# Nanobody replacements against a Parcubacteria Ig domain-containing protein

The target is a bacterial Ig domain-containing protein from unclassified Parcubacteria, possibly a single domain of it.

Target sequence: MQFRYAIAGALILLVGYGTIKAFPLVRGPEIRIDPITTDANQGFTTLSGRALHTETLTLNGNTLLIDEEGRFSKILTLPRGGVTFTLKAKDRFGRTTSVDKEIIVP

Starting nanobody, numbered sequentially like the target: QVQLQESGGGLVQAGGSLRLSCAASGSGFSSYAMGWYRQAPGKQRELVAVINLQDTLYADSVKGRFTISRDNAKNTVYLQMDSLRPEDTAVYYCNALDVRNYYKNYWGQGTQVTVSS

All structures and binding effects here are computed rather than measured.

## L57V and V99P

With L57V and V99P, the nanobody is predicted to bind far more loosely than the starting design, which remains the current lead. Originally, CDR2's L57 rests against target I75 and CDR3's V99 against target T46. The variant has no reliable placement, so its contacts are unknown. Valine's shorter reach or proline's backbone restriction could be responsible.

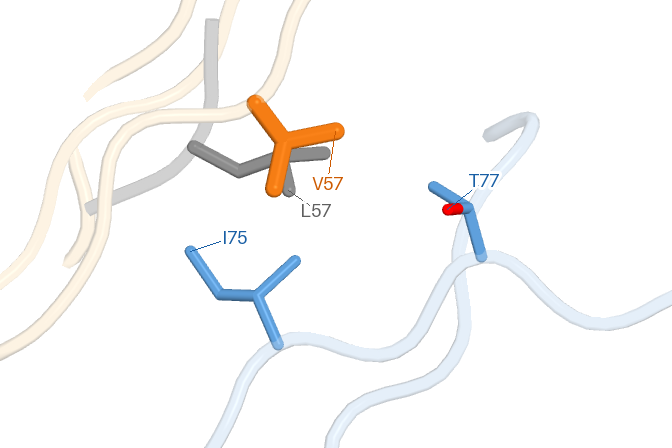
L57V near target I75 and T77, with the old side chain gray, the new one orange and target residues blue. These views use one predicted model apiece and draw its polar contacts as dashes; only those that persist from model to model count as bonds in the text.

## T56A and L97I

For T56A and L97I, the predicted consequence is a loss in binding, so neither is kept. T56 in CDR2 only grazes target I75, whereas L97 in CDR3 lies against target Q42 and F44. Isoleucine branches closer to the backbone and may fit there less well, but the new complex is too uncertain to tell.

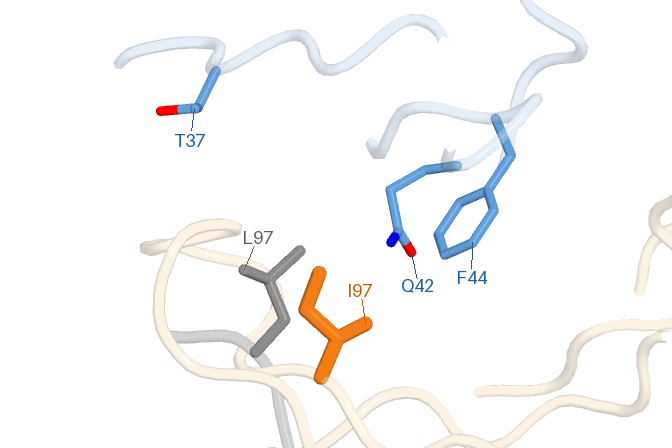
L97I beside target T37, Q42 and F44.

## N52R, N95T and R100N

Modelling N52R, N95T and R100N gives severely impaired binding and no dependable pose. In the current lead, N52 hydrogen-bonds to target S73, N95 hydrogen-bonds to target Q42, and R100 forms a salt bridge with target D34, though it also sits near the target's like-charged R71. This design puts all those polar interactions at risk and is dropped.

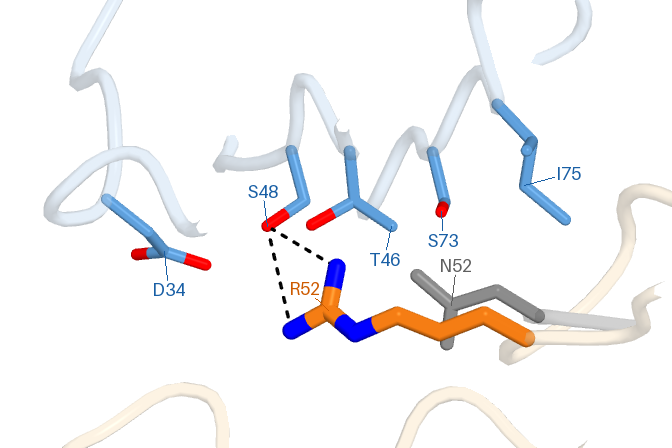
N52R with target D34, S73 and I75.

## N52E, L53M and N95Y

The predicted affinity with N52E, L53M and N95Y trails the current lead's by far. The asparagines that bond to target S73 and Q42 change again, along with L53, which touches target R71, F72 and S73. Larger side chains may not suit those hydrogen bonds, although no convincing pose emerges to check this.

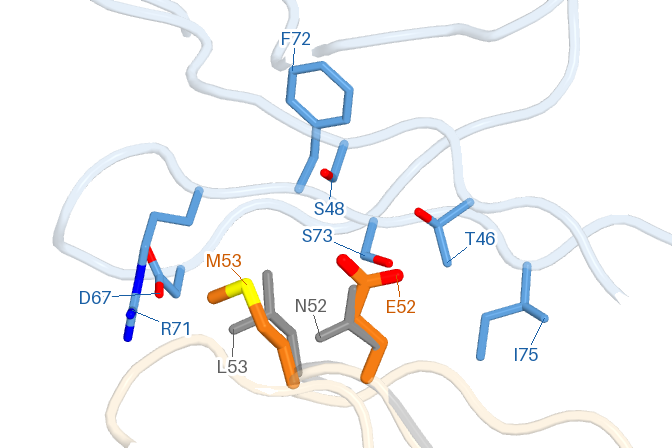
N52E and L53M laid onto the earlier pose, near target R71, F72, S73 and I75.

## L57F, R100L and Y102F

Once L57F, R100L and Y102F are in, the nanobody is expected to bind much more weakly and cannot be placed reliably. Leucine cannot reproduce R100's salt bridge to target D34. The other replacements alter side chains that meet target I75 and P35, so the cause remains open and the starting design stays.

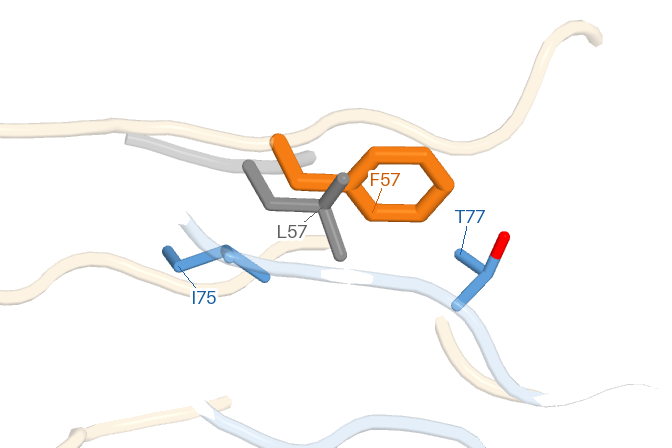
L57F beside target I75 and T77.

## L53H, D55T and Y102H

L53H, D55T and Y102H bring a large predicted loss, with no trustworthy pose, and are discarded. In the current lead, D55 runs along target S73, K74 and I75 and hydrogen-bonds to the I75 backbone. Threonine may not manage that, while the histidines add polarity against target F72 and P35.

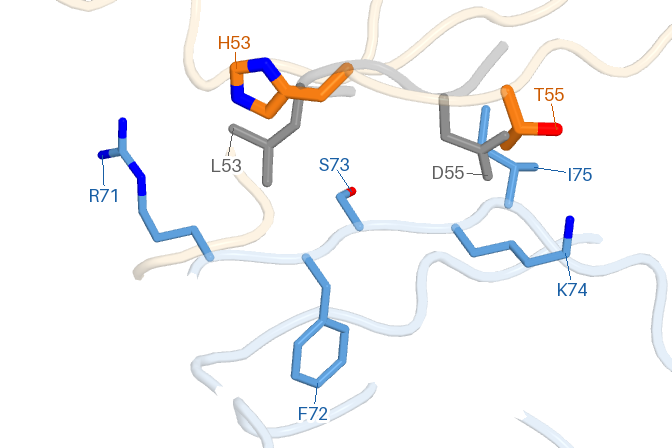
D55T and L53H along target R71 to I75.

## Q54I, Y102P and Y103R

For Q54I, Y102P and Y103R, the model returns improved binding, and this design becomes the current lead. Q54 touches target L65 and hydrogen-bonds to its backbone; I54 instead settles against target R71, F72 and S73, while the nanobody's L53 loses its hold on S73. In CDR3, P102 meets target T37 where tyrosine met P35. Position 103 has no steady contact either way. A nonpolar side chain near F72 plausibly helps, but the replacements share the credit.

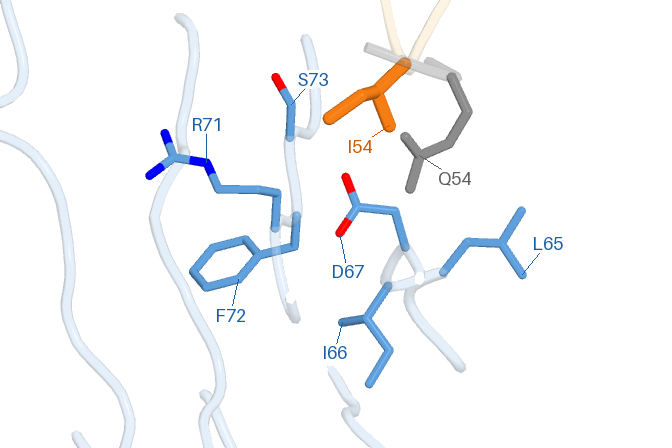
Q54I among target L65, R71, F72 and S73.

## L53D and I54M

The computed affinity with L53D and I54M exceeds that of the current lead, so both are carried forward. L53 has no steady partner by now, whereas D53 forms a salt bridge with target R71. M54 keeps isoleucine's contacts and also reaches target I66, probably because it is longer and more flexible. The nanobody's L57 gains contact with target L76 too.

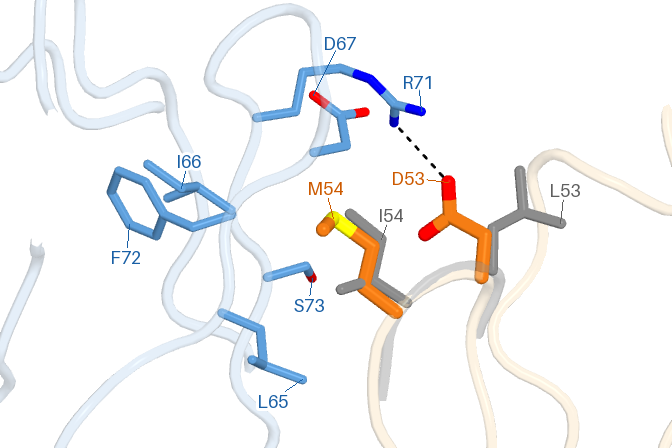
I54M and L53D with target I66, R71, F72 and S73.

## M54L and P102R

With M54L and P102R, predicted binding is looser, and the current lead stands. L54 still touches target R71, F72 and S73 but no longer I66, while R102 meets target T37 as proline does. Lost reach at 54 is a reasonable explanation, though losing proline's rigidity could also matter.

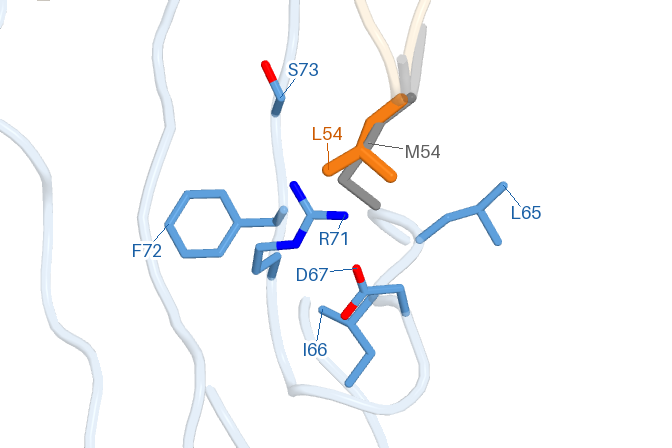
M54L near target I66, R71, F72 and S73.

## D55V, L57Y and V99S

The computed effect of D55V, L57Y and V99S is a steep loss, leaving the pose unresolved. In the current lead, D55 forms a salt bridge with target K74 besides its bond to the I75 backbone, and valine's side chain can do neither. Tyrosine adds bulk where L57 lies across target I75, L76 and T77. V99 only brushes target T37 and T46.

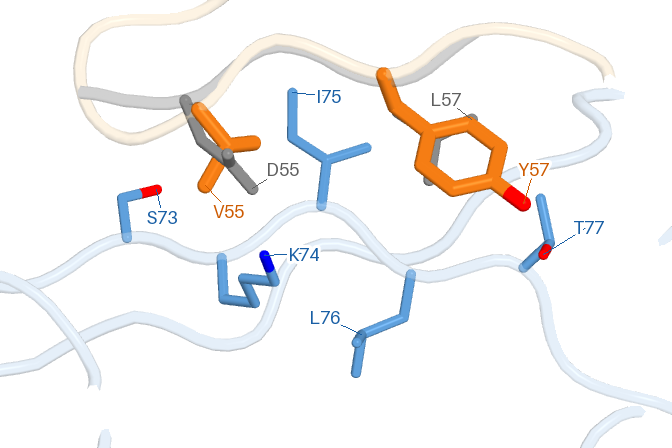
L57Y and D55V laid onto the earlier pose, along target S73 to T77.

## A33S and D53M

Modelled with A33S and D53M, binding is essentially unaltered, and the current lead is retained. S33 in CDR1 touches target F44 just as alanine does. M53 gives up the salt bridge to target R71 and finds no other steady partner. That bridge therefore seems dispensable, unless serine offsets its loss.

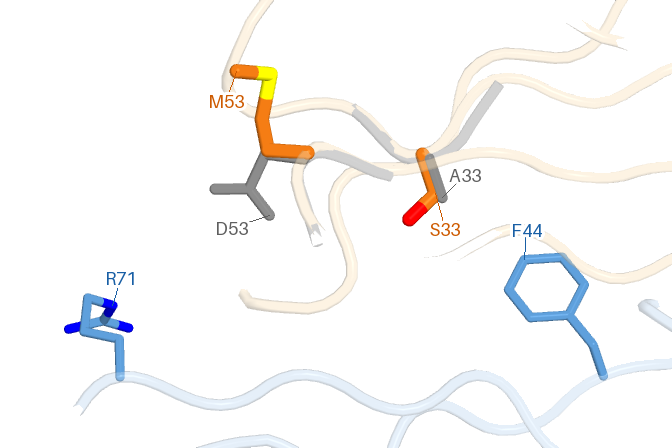
A33S and D53M with target F44 and R71.

## N52R and M54F

Predicted affinity with N52R and M54F falls far below the current lead's. R52 preserves asparagine's hydrogen bond to target S73 and its contact with I75. F54, however, loses steady contact with the whole target patch of I66, R71, F72 and S73. This suggests that a rigid ring fits less readily than methionine, though arginine may carry its own cost.

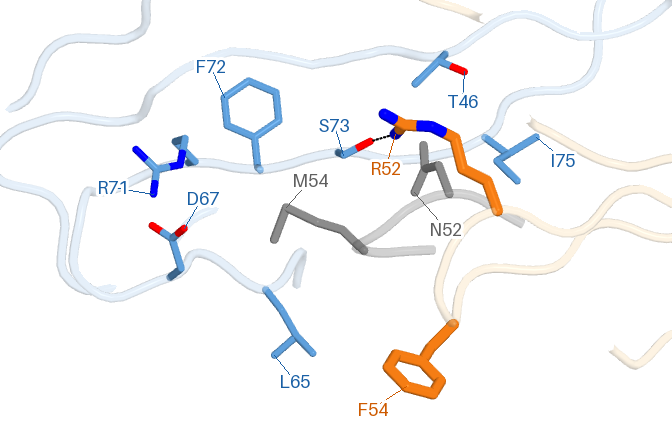
N52R and M54F near target R71, F72, S73 and I75.

## M54L, V99N and N105H

Given M54L, V99N and N105H, the nanobody is predicted to hold the target far more loosely, with no settled placement. Leucine again shortens the side chain that reaches target I66, and histidine may disturb the hydrogen bond from CDR3's N105 to target Q42. The peripheral V99 could also matter through loop shape. None is kept.

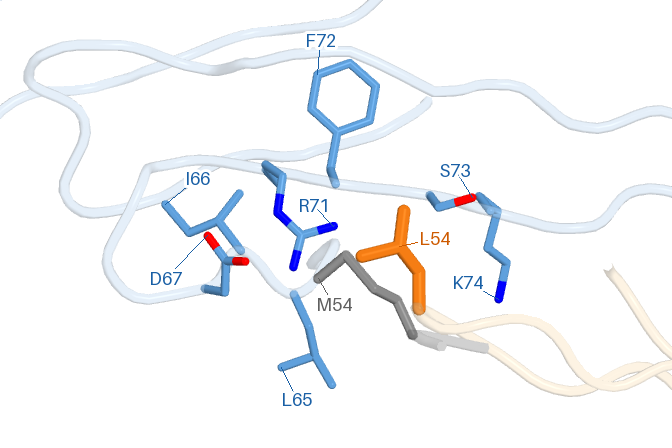
M54L laid onto the earlier pose, near target I66, R71, F72 and S73.

## D55K and P102N

D55K and P102N produce a large modelled loss and are dropped. Lysine puts a positive charge where D55 pairs with target K74, making repulsion a likely contributor. Asparagine also frees the backbone where P102 meets target T37. The pose is too doubtful to separate these effects.

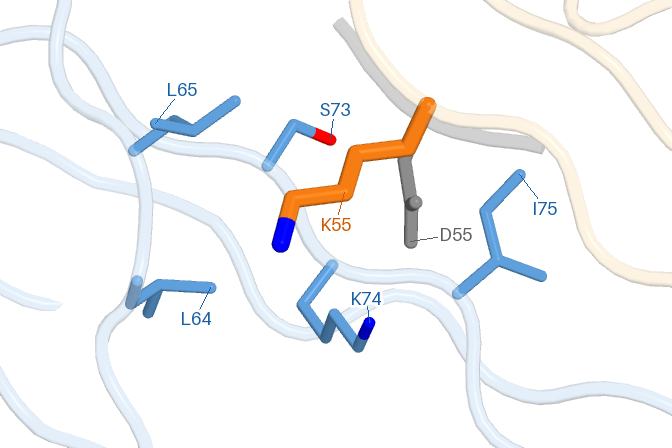
D55K laid onto the earlier pose, beside target S73, K74 and I75.

## M54Y and N105T

For M54Y and N105T, the prediction is heavily impaired binding, so the current lead stays. Y54 keeps target R71, F72 and S73, trades I66 for L65 and D67, and hydrogen-bonds to D67. Meanwhile, T105 merely grazes target Q42, and the nanobody's N95 loses its hydrogen bond to that residue as well. Tyrosine's new contacts apparently cannot make up for what is lost around Q42 and I66.

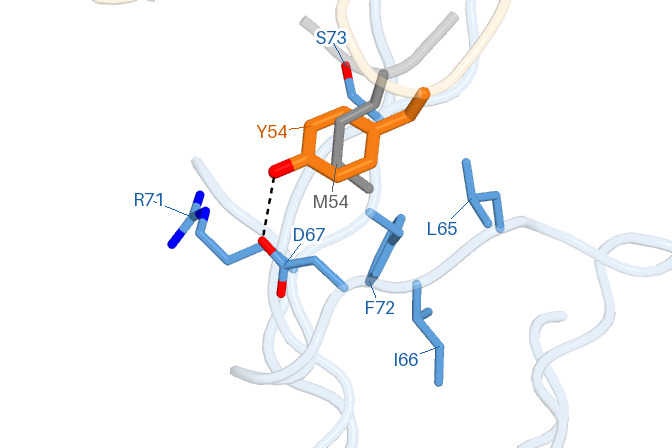
M54Y among target L65, I66, D67 and F72.

## N52D and L57D

The expected affinity with N52D and L57D lags far behind the current lead's, and no reliable pose forms. Both N52 and L57 touch the target's nonpolar I75, where burying carboxylates would probably be costly. Aspartate also lacks the amide donor that N52 can offer target S73.

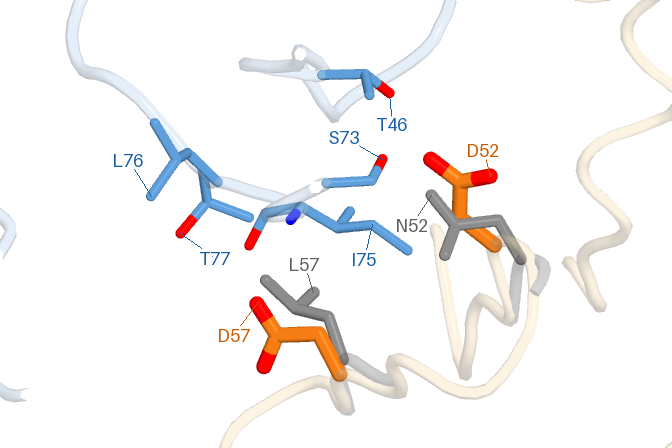
N52D and L57D laid onto the earlier pose, near target S73, I75, L76 and T77.

## N52D, D53P and M54L

Adopting N52D, D53P and M54L makes predicted binding much looser, so they are not kept. These neighbouring CDR2 replacements add charge beside target I75, remove the partner of target R71 and shorten the reach toward target I66. Proline may also distort the loop, but without a credible pose these remain guesses.

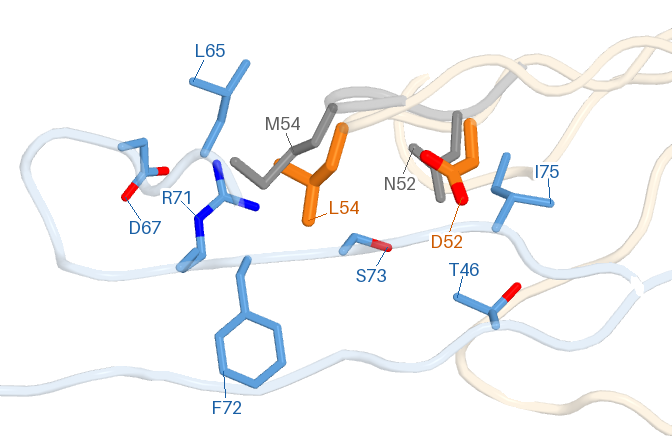
M54L and N52D laid onto the earlier pose, near target R71, F72, S73 and I75.

## What this target wants

The best design overall carries L53D, Q54M, Y102P and Y103R. It is predicted to bind far better than the start, with moderate confidence in the interface.

Final sequence: QVQLQESGGGLVQAGGSLRLSCAASGSGFSSYAMGWYRQAPGKQRELVAVINDMDTLYADSVKGRFTISRDNAKNTVYLQMDSLRPEDTAVYYCNALDVRNPRKNYWGQGTQVTVSS

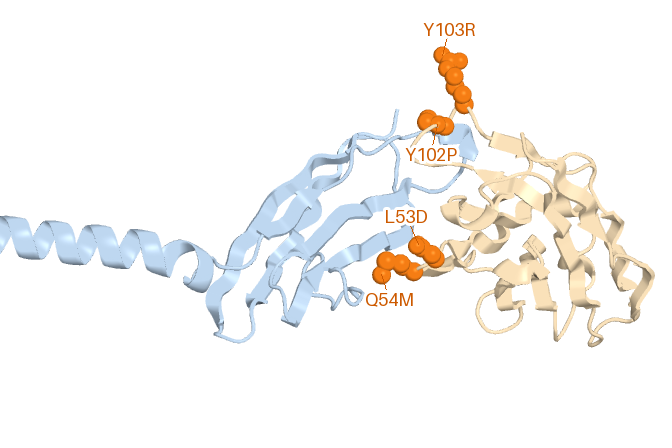
The final complex, with the target pale blue, the nanobody pale orange and side chains that differ from the start as orange spheres.

Since no replacement appears alone, each positional preference is an inference. In CDR2, the predictions favor a flexible, nonpolar side chain at 54, with methionine spanning target I66, R71, F72 and S73. They favor keeping N52 for target S73, the acidic D55 for target K74 and the I75 backbone, and L57 across target I75 to T77. Position 53 looks more tolerant despite its salt bridge.

Elsewhere, target F44 is covered by the nanobody's nonpolar A33, L47, V50 and L97, with serine apparently acceptable at 33. Target Q42 takes hydrogen bonds from framework Y37 and from N95 and N105 in CDR3, while the nanobody's P102 rests against target T37.

The predictions argue against aromatic rings at 54, a positive or nonpolar residue at 55, added charge at 52 or 57, and disturbing the asparagines that bond to target Q42.